# Side-chain swaps in a nanobody against thioredoxin

The target is a bacterial thioredoxin, a small protein of thiol–disulfide exchange.

Target sequence: MQDAPVCGQCGQEVLPPAPFSLTDASFERFIAKSELPVVVDFWAEWCGPCKMMAPQFAQAAKLLQGRAVLTKVETDANPQVSVRNRIRSIPTLALYRGGQEVKRQSGVMPAQELVRWIGV

The binder is a nanobody, and it starts from this sequence: QVQLVESGGGLVQAGGSLRLSCAASGRDFSSYAMGWFRQAPGKEREIVGAINSSGGSAYYADSVRGRVTISRDYAQNTVYLQMNSLKPEDTAVYYCAASRYRFFDDLVRPENYFYWGQGTQVTVSS

Computed backbone of the complex, before any changes:
């Protein structure tokens, strides 16, 4: 996770939410330990629609700060996560609650629709 | 049409290393993802690992992860399987195979490979 900027006057963190990456090393532990719902954007650099999804996903992360954690997995760099989660198309958005996948959807979604799809 | 020929198998002591080669002939080697599979006596053929067509990423089965490396040489149309820290459980016939699929979930499945070599025996003694 990228560190949040700090207010120069008061020293308090200003925490704009942004999606952060999960990897073969971190995915299972993060999903299992999160107290909030986790949304994962499975993507790859060669995938044009994934690039269309990215700004919508970032906007949804801002809207859902404190209610869901929005993350991403680059599928070529993380083949173990990709195989274990049976990723056969991208972008794929998957929602996890309590360590379990509860639903997934392939394709691009506007941020407003994504927030409703997550349902928090 | 692609033809595949494995080489480099043989007898090796536990803890040793071995490098298998898979020479491809035919057109468009660079367009195929490549897989290494193995079949031990009495067992079904299983994935060892796969490398995508660009060579930028590879999957390794959990049983061999950390002990094997797949690489490819586009100039020689060859795929390699470097195996280290070999165990008697690695004894099997090793097969190389080619697929047009792109995603690793597909590439771990033997039924998604269209061209196969005849296999090379690896025997690991204790």

The site combines the target's helical residues Thr75, Asp76, Ala77, Pro79, Gln80, Ser82, Val83 and Arg84 with its loop residues Trp46 and Arg86 through Ile90. Numbering is sequential along each chain and follows no antibody scheme. All structures and binding outcomes here are computed, not measured. Every variant is made from the running best and compared with it.

## CDR3 and the target's loops

Problem. The binder's Asp106 forms a salt bridge with target Arg88. Would D106G give a stronger or weaker predicted binder?

Solution. Much stronger, and it becomes the running best. Gly106 makes no steady target contact, so the contacts do not explain the gain. Glycine may let CDR3 adopt a more favorable shape.

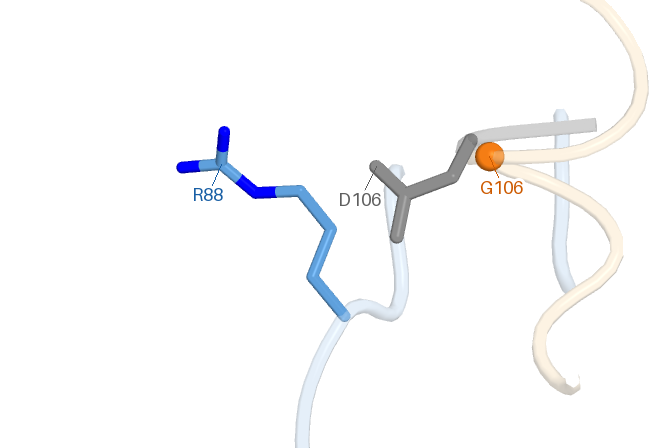
D106G beside target Arg88, with the old side chain gray, the new one orange and target residues blue. Here and below, any dashes link polar atoms that lie close in one sampled model; the text counts only contacts that most of the models share.

Problem. The binder's Phe103 rests against target Trp46, Arg88, Ser89 and Ile90. Does F103L improve predicted binding?

Solution. Yes, and the swap is kept. Leu103 touches the same residues, while binder Asp105 shifts its packing from target Arg88 to Ile87 and binder Ser57 leaves target Pro79. A smaller, still hydrophobic side chain may fit this spot more comfortably.

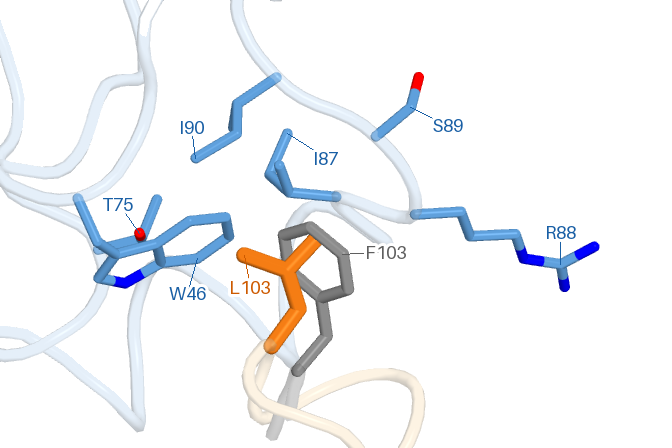
F103L among target Trp46, Arg88, Ser89 and Ile90.

## CDR2 at the edge of the helix

Problem. The binder's Ala58 only grazes target Pro79. Is A58Y predicted to harm or help the complex?

Solution. It is very harmful in the model and is dropped. No reliable binding arrangement emerges. The bulky ring may disturb CDR2, though there is no structure to confirm this.

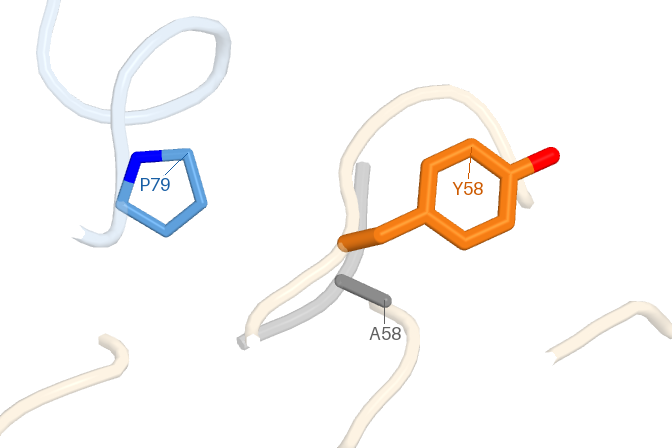
A58Y near target Pro79.

## Charges facing the target's arginines

Problem. The binder's Asp105 lies against target Arg86 and Ile87 and forms a salt bridge with Arg88. Is D105E a predicted gain, loss or wash?

Solution. A loss, so aspartate stays. Glu105 keeps the salt bridge but now packs against target Val83, Arg86 and Arg88. With charge unchanged, the extra length is the likely problem.

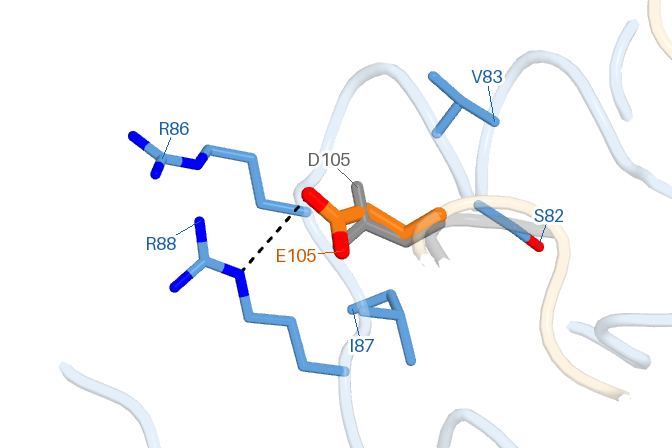
D105E with target Val83, Arg86, Ile87 and Arg88.

Problem. Binder Asp105 pairs with target Arg88, while binder Arg109 brings a like charge near it. Would D105K with R109Q strengthen or weaken predicted binding?

Solution. The pair weakens it greatly and is discarded. The model finds no dependable placement. Lysine facing arginines plausibly replaces attraction with repulsion, but neither swap is tested alone.

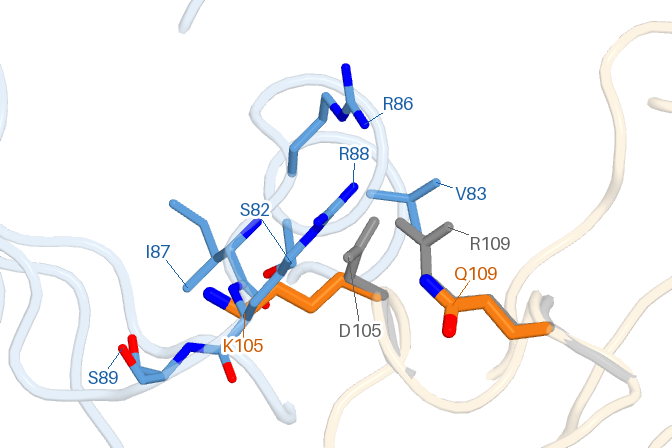
D105K and R109Q overlaid on the earlier design's pose, near target Arg86 and Arg88.

## CDR2 on the helix face

Problem. The binder's Tyr59 covers target Pro79, Gln80 and Val83. Is Y59H expected to bind better?

Solution. No, it is predicted to bind far worse, and tyrosine stays. The docking becomes uncertain. Histidine's smaller, more polar ring probably covers the nonpolar proline and valine poorly.

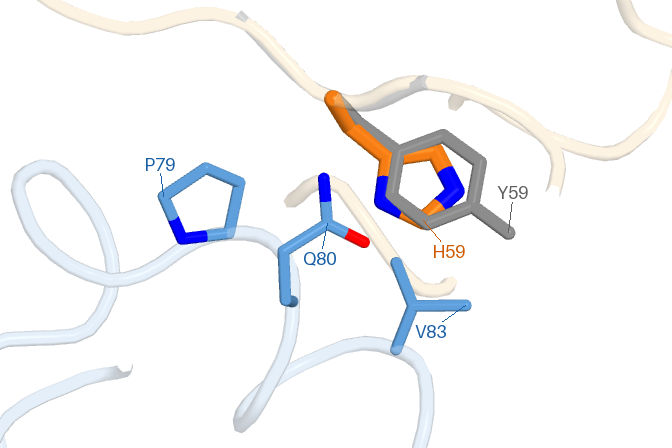
Y59H overlaid on the earlier design's pose, with target Pro79, Gln80 and Val83.

## CDR3 around Arg88 and Trp46 of the target

Problem. The binder's Arg109 sits near the similarly charged target Arg88. Is R109K harmful or helpful in the model?

Solution. Harmful, and it is not kept. Lys109 leaves the same charges close together. The contacts do not reveal why it fares worse than arginine.

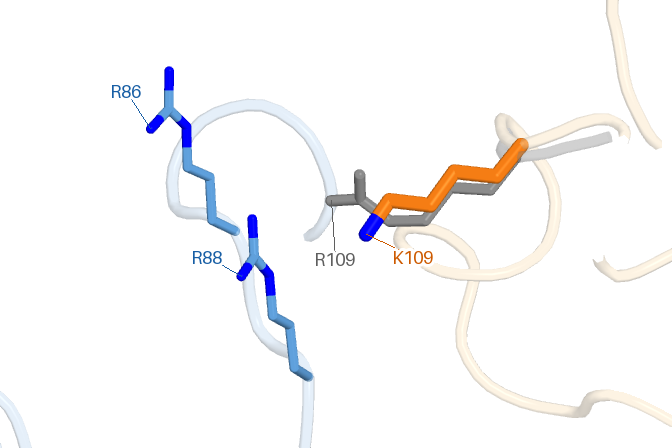
R109K near target Arg86 and Arg88.

Problem. R109Y puts an uncharged ring in place of that same binder arginine beside target Arg88. Is the prediction a gain, loss or wash?

Solution. A wash, so the running best stands. Tyr109 hydrogen-bonds to target Arg86 and Arg88, while binder Asp105 loses its packing on target Ile87. These effects may cancel: removing an apparent repulsion does not guarantee progress.

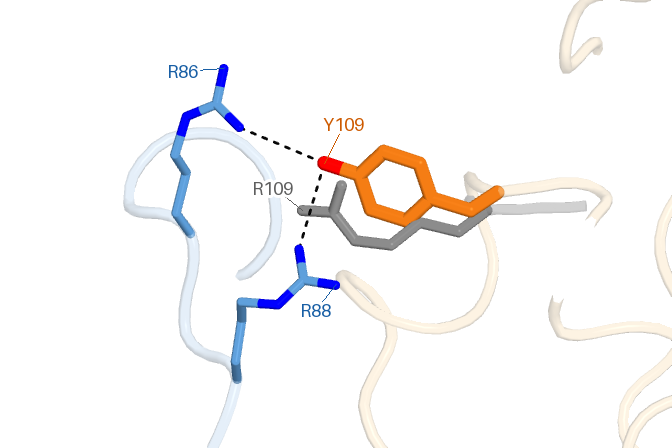
R109Y with target Arg86 and Arg88.

Problem. The binder's Arg102 leans on target Trp46. Would R102V make the predicted binding stronger or weaker?

Solution. Much weaker, so arginine remains. Val102 still touches the tryptophan, so contact alone explains little. A long, positive side chain can lie across an aromatic ring and attract its electrons, which short, neutral valine cannot do.

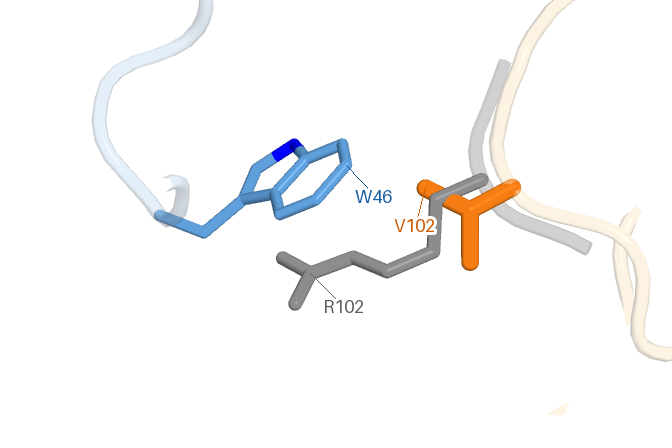
R102V against target Trp46.

## Both loops along the helix

Problem. Binder Gly56 has no steady target contact, and binder Phe104 packs against target Asp76 and Pro79. Does G56R with F104W improve predicted binding?

Solution. Yes, and both enter the running best. Arg56 makes no lasting target contact. Trp104 hydrogen-bonds to the backbone of target Thr75 and Asp76 and packs against Pro79 and Ser82, while binder Asp105 loses its packing on target Ile87. Tryptophan's larger ring and NH donor offer a plausible reason, but neither swap is isolated.

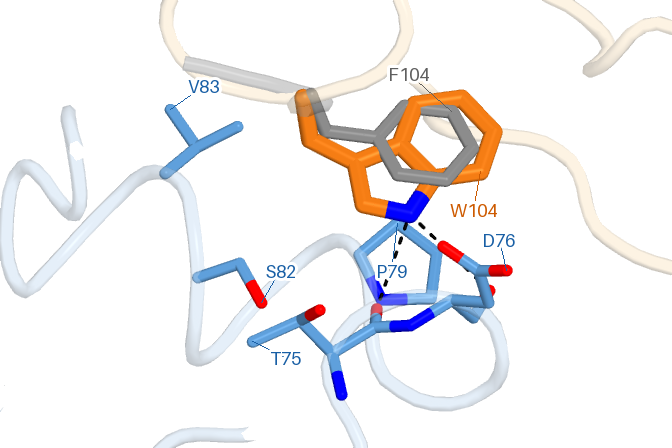
F104W with target Thr75, Asp76, Pro79 and Ser82.

Problem. The binder's Ser57 hydrogen-bonds to the backbone of target Asp76. Is S57H predicted to be harmful or helpful?

Solution. Neither; it is roughly neutral, and serine stays. His57 rests against target Asp76 and Ala77, which may compensate for the lost hydrogen bond.

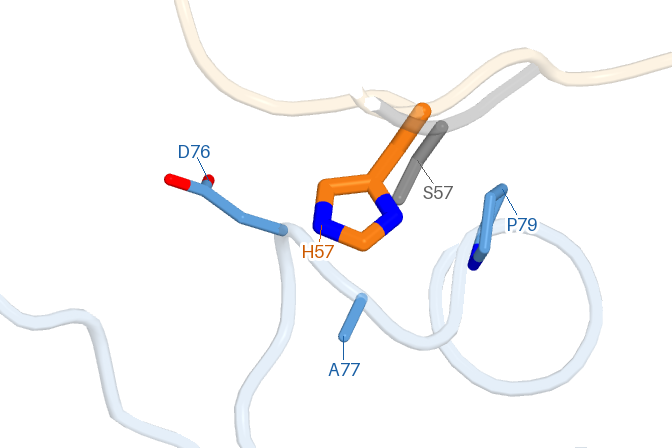
S57H beside target Asp76 and Ala77.

Problem. Binder Tyr59 spans target Pro79, Gln80 and Val83, and binder Arg109 neighbors target Arg88. Is Y59H with R109Y a computed gain, loss or wash?

Solution. A large loss, with no trustworthy pose, and neither swap is kept. Earlier, Y59H alone was similarly damaging and R109Y alone was neutral, so the histidine is the likely cause.

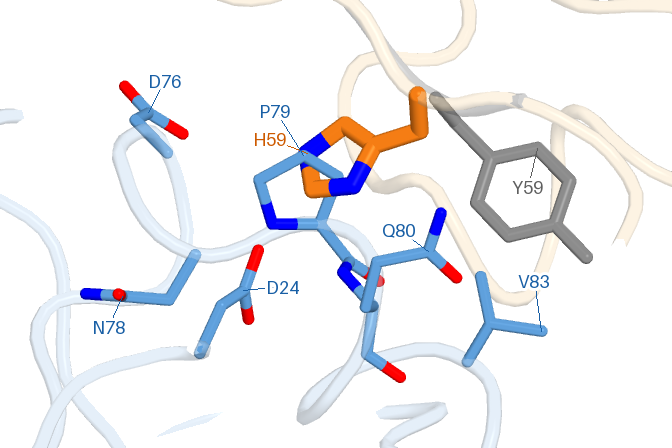
Y59H overlaid on the earlier design's pose, near target Pro79, Gln80 and Val83.

## The loop patch and the helix patch

Problem. The binder's Leu103 nestles among target Trp46, Arg88, Ser89 and Ile90. Would L103R give a stronger or weaker modelled binder?

Solution. Much weaker, so leucine stays. Arg103 still touches Trp46 and hydrogen-bonds to the Arg88 backbone, but leaves Ser89 and Ile90. Binder Arg102 gains a salt bridge with target Asp76, while binder Asp105 loses its bridge with target Arg88. A charge in this partly hydrophobic spot seems to unsettle CDR3.

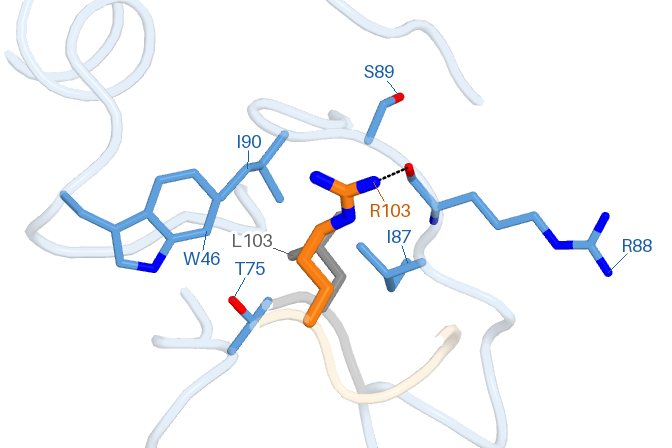
L103R among target Trp46, Arg88, Ser89 and Ile90.

Problem. Y59F removes the hydroxyl from the binder ring lying on target Pro79, Gln80 and Val83. Does predicted binding improve?

Solution. No, it stays about the same, and tyrosine is retained. Phe59 covers the same residues. Together with the histidine result, this suggests that the hydrophobic ring matters and the hydroxyl is dispensable.

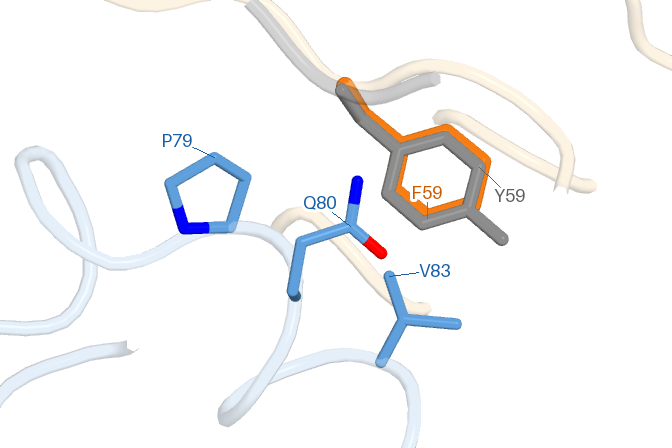
Y59F on target Pro79, Gln80 and Val83.

Problem. Binder Leu103 contacts target Trp46, Arg88, Ser89 and Ile90. Is L103H expected to harm or help the complex?

Solution. It is predicted to be very harmful and is set aside. His103 touches only Arg88. Since leucine and phenylalanine both outperform the polar replacements, this position appears to need nonpolar packing.

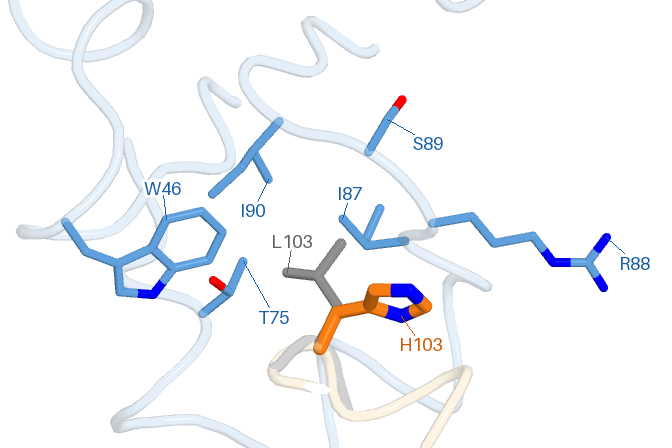
L103H near target Trp46, Arg88, Ser89 and Ile90.

Problem. Binder Ala58 brushes target Pro79, and binder Tyr101 has no steady target contact. Is A58Y with Y101L a predicted gain, loss or wash?

Solution. A loss, and both are dropped. Tyr58 still only brushes Pro79, and Leu101 makes no steady target contact. Binder Trp104 gains packing on target Asp76 but loses its hydrogen bond to Thr75 and its packing on Ser82, suggesting an indirect disturbance. The loss is milder than with A58Y alone, but the running best has changed since then, so Y101L cannot be credited.

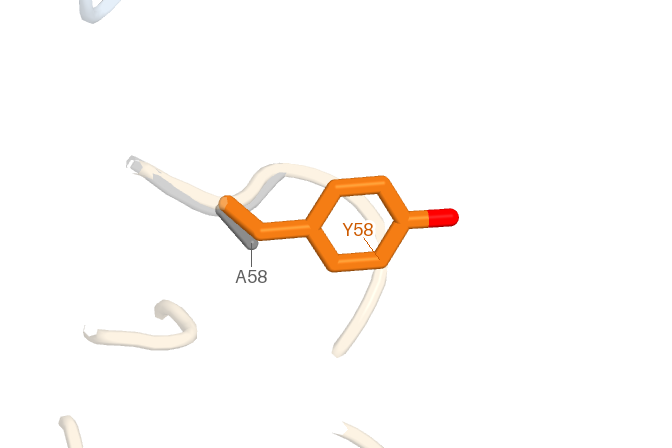
A58Y, with no target residue close enough to be drawn.

## What this target wants

The overall best design carries G56R, F103L, F104W and D106G. It is predicted to bind far better than the start, with a confidently modelled interface.

Final sequence: QVQLVESGGGLVQAGGSLRLSCAASGRDFSSYAMGWFRQAPGKEREIVGAINSSGRSAYYADSVRGRVTISRDYAQNTVYLQMNSLKPEDTAVYYCAASRYRLWDGLVRPENYFYWGQGTQVTVSS

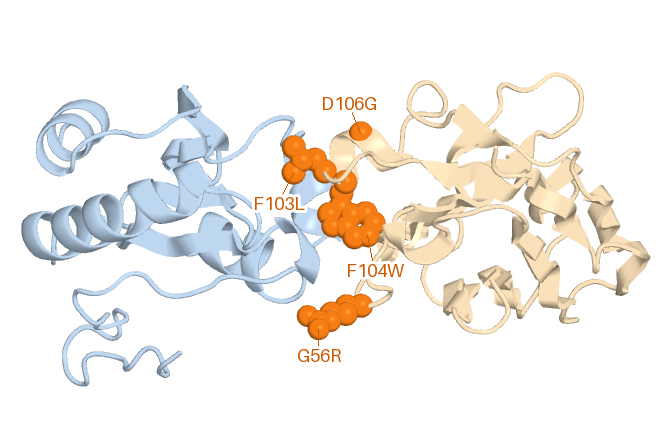
The final complex, with the target pale blue, the binder pale orange and side chains that differ from the start shown as orange spheres.

On the target's helix, the predictions favor tyrosine or phenylalanine at binder position 59, covering Pro79, Gln80 and Val83. They also favor tryptophan at binder 104, reaching the target backbone at Thr75 and Asp76, although it was tested only with Arg56. Binder position 57 accepts serine or histidine. Binder Tyr60 and Arg65 meet target Gln80, binder Asp62 pairs with target Arg84, and binder Val108 packs on target Val83, but these positions are untested.

At the target's loops, the predictions favor binder Arg102 against Trp46, hydrophobic Leu103 between Trp46 and Ile90, and short, acidic Asp105 facing Arg88. They prefer glycine to aspartate at binder 106 and accept arginine or tyrosine at 109.

In the binder, the predictions argue against histidine at 59, arginine or histidine at 103, valine at 102, tyrosine at 58, glutamate at 105, lysine at 109, and D105K combined with R109Q.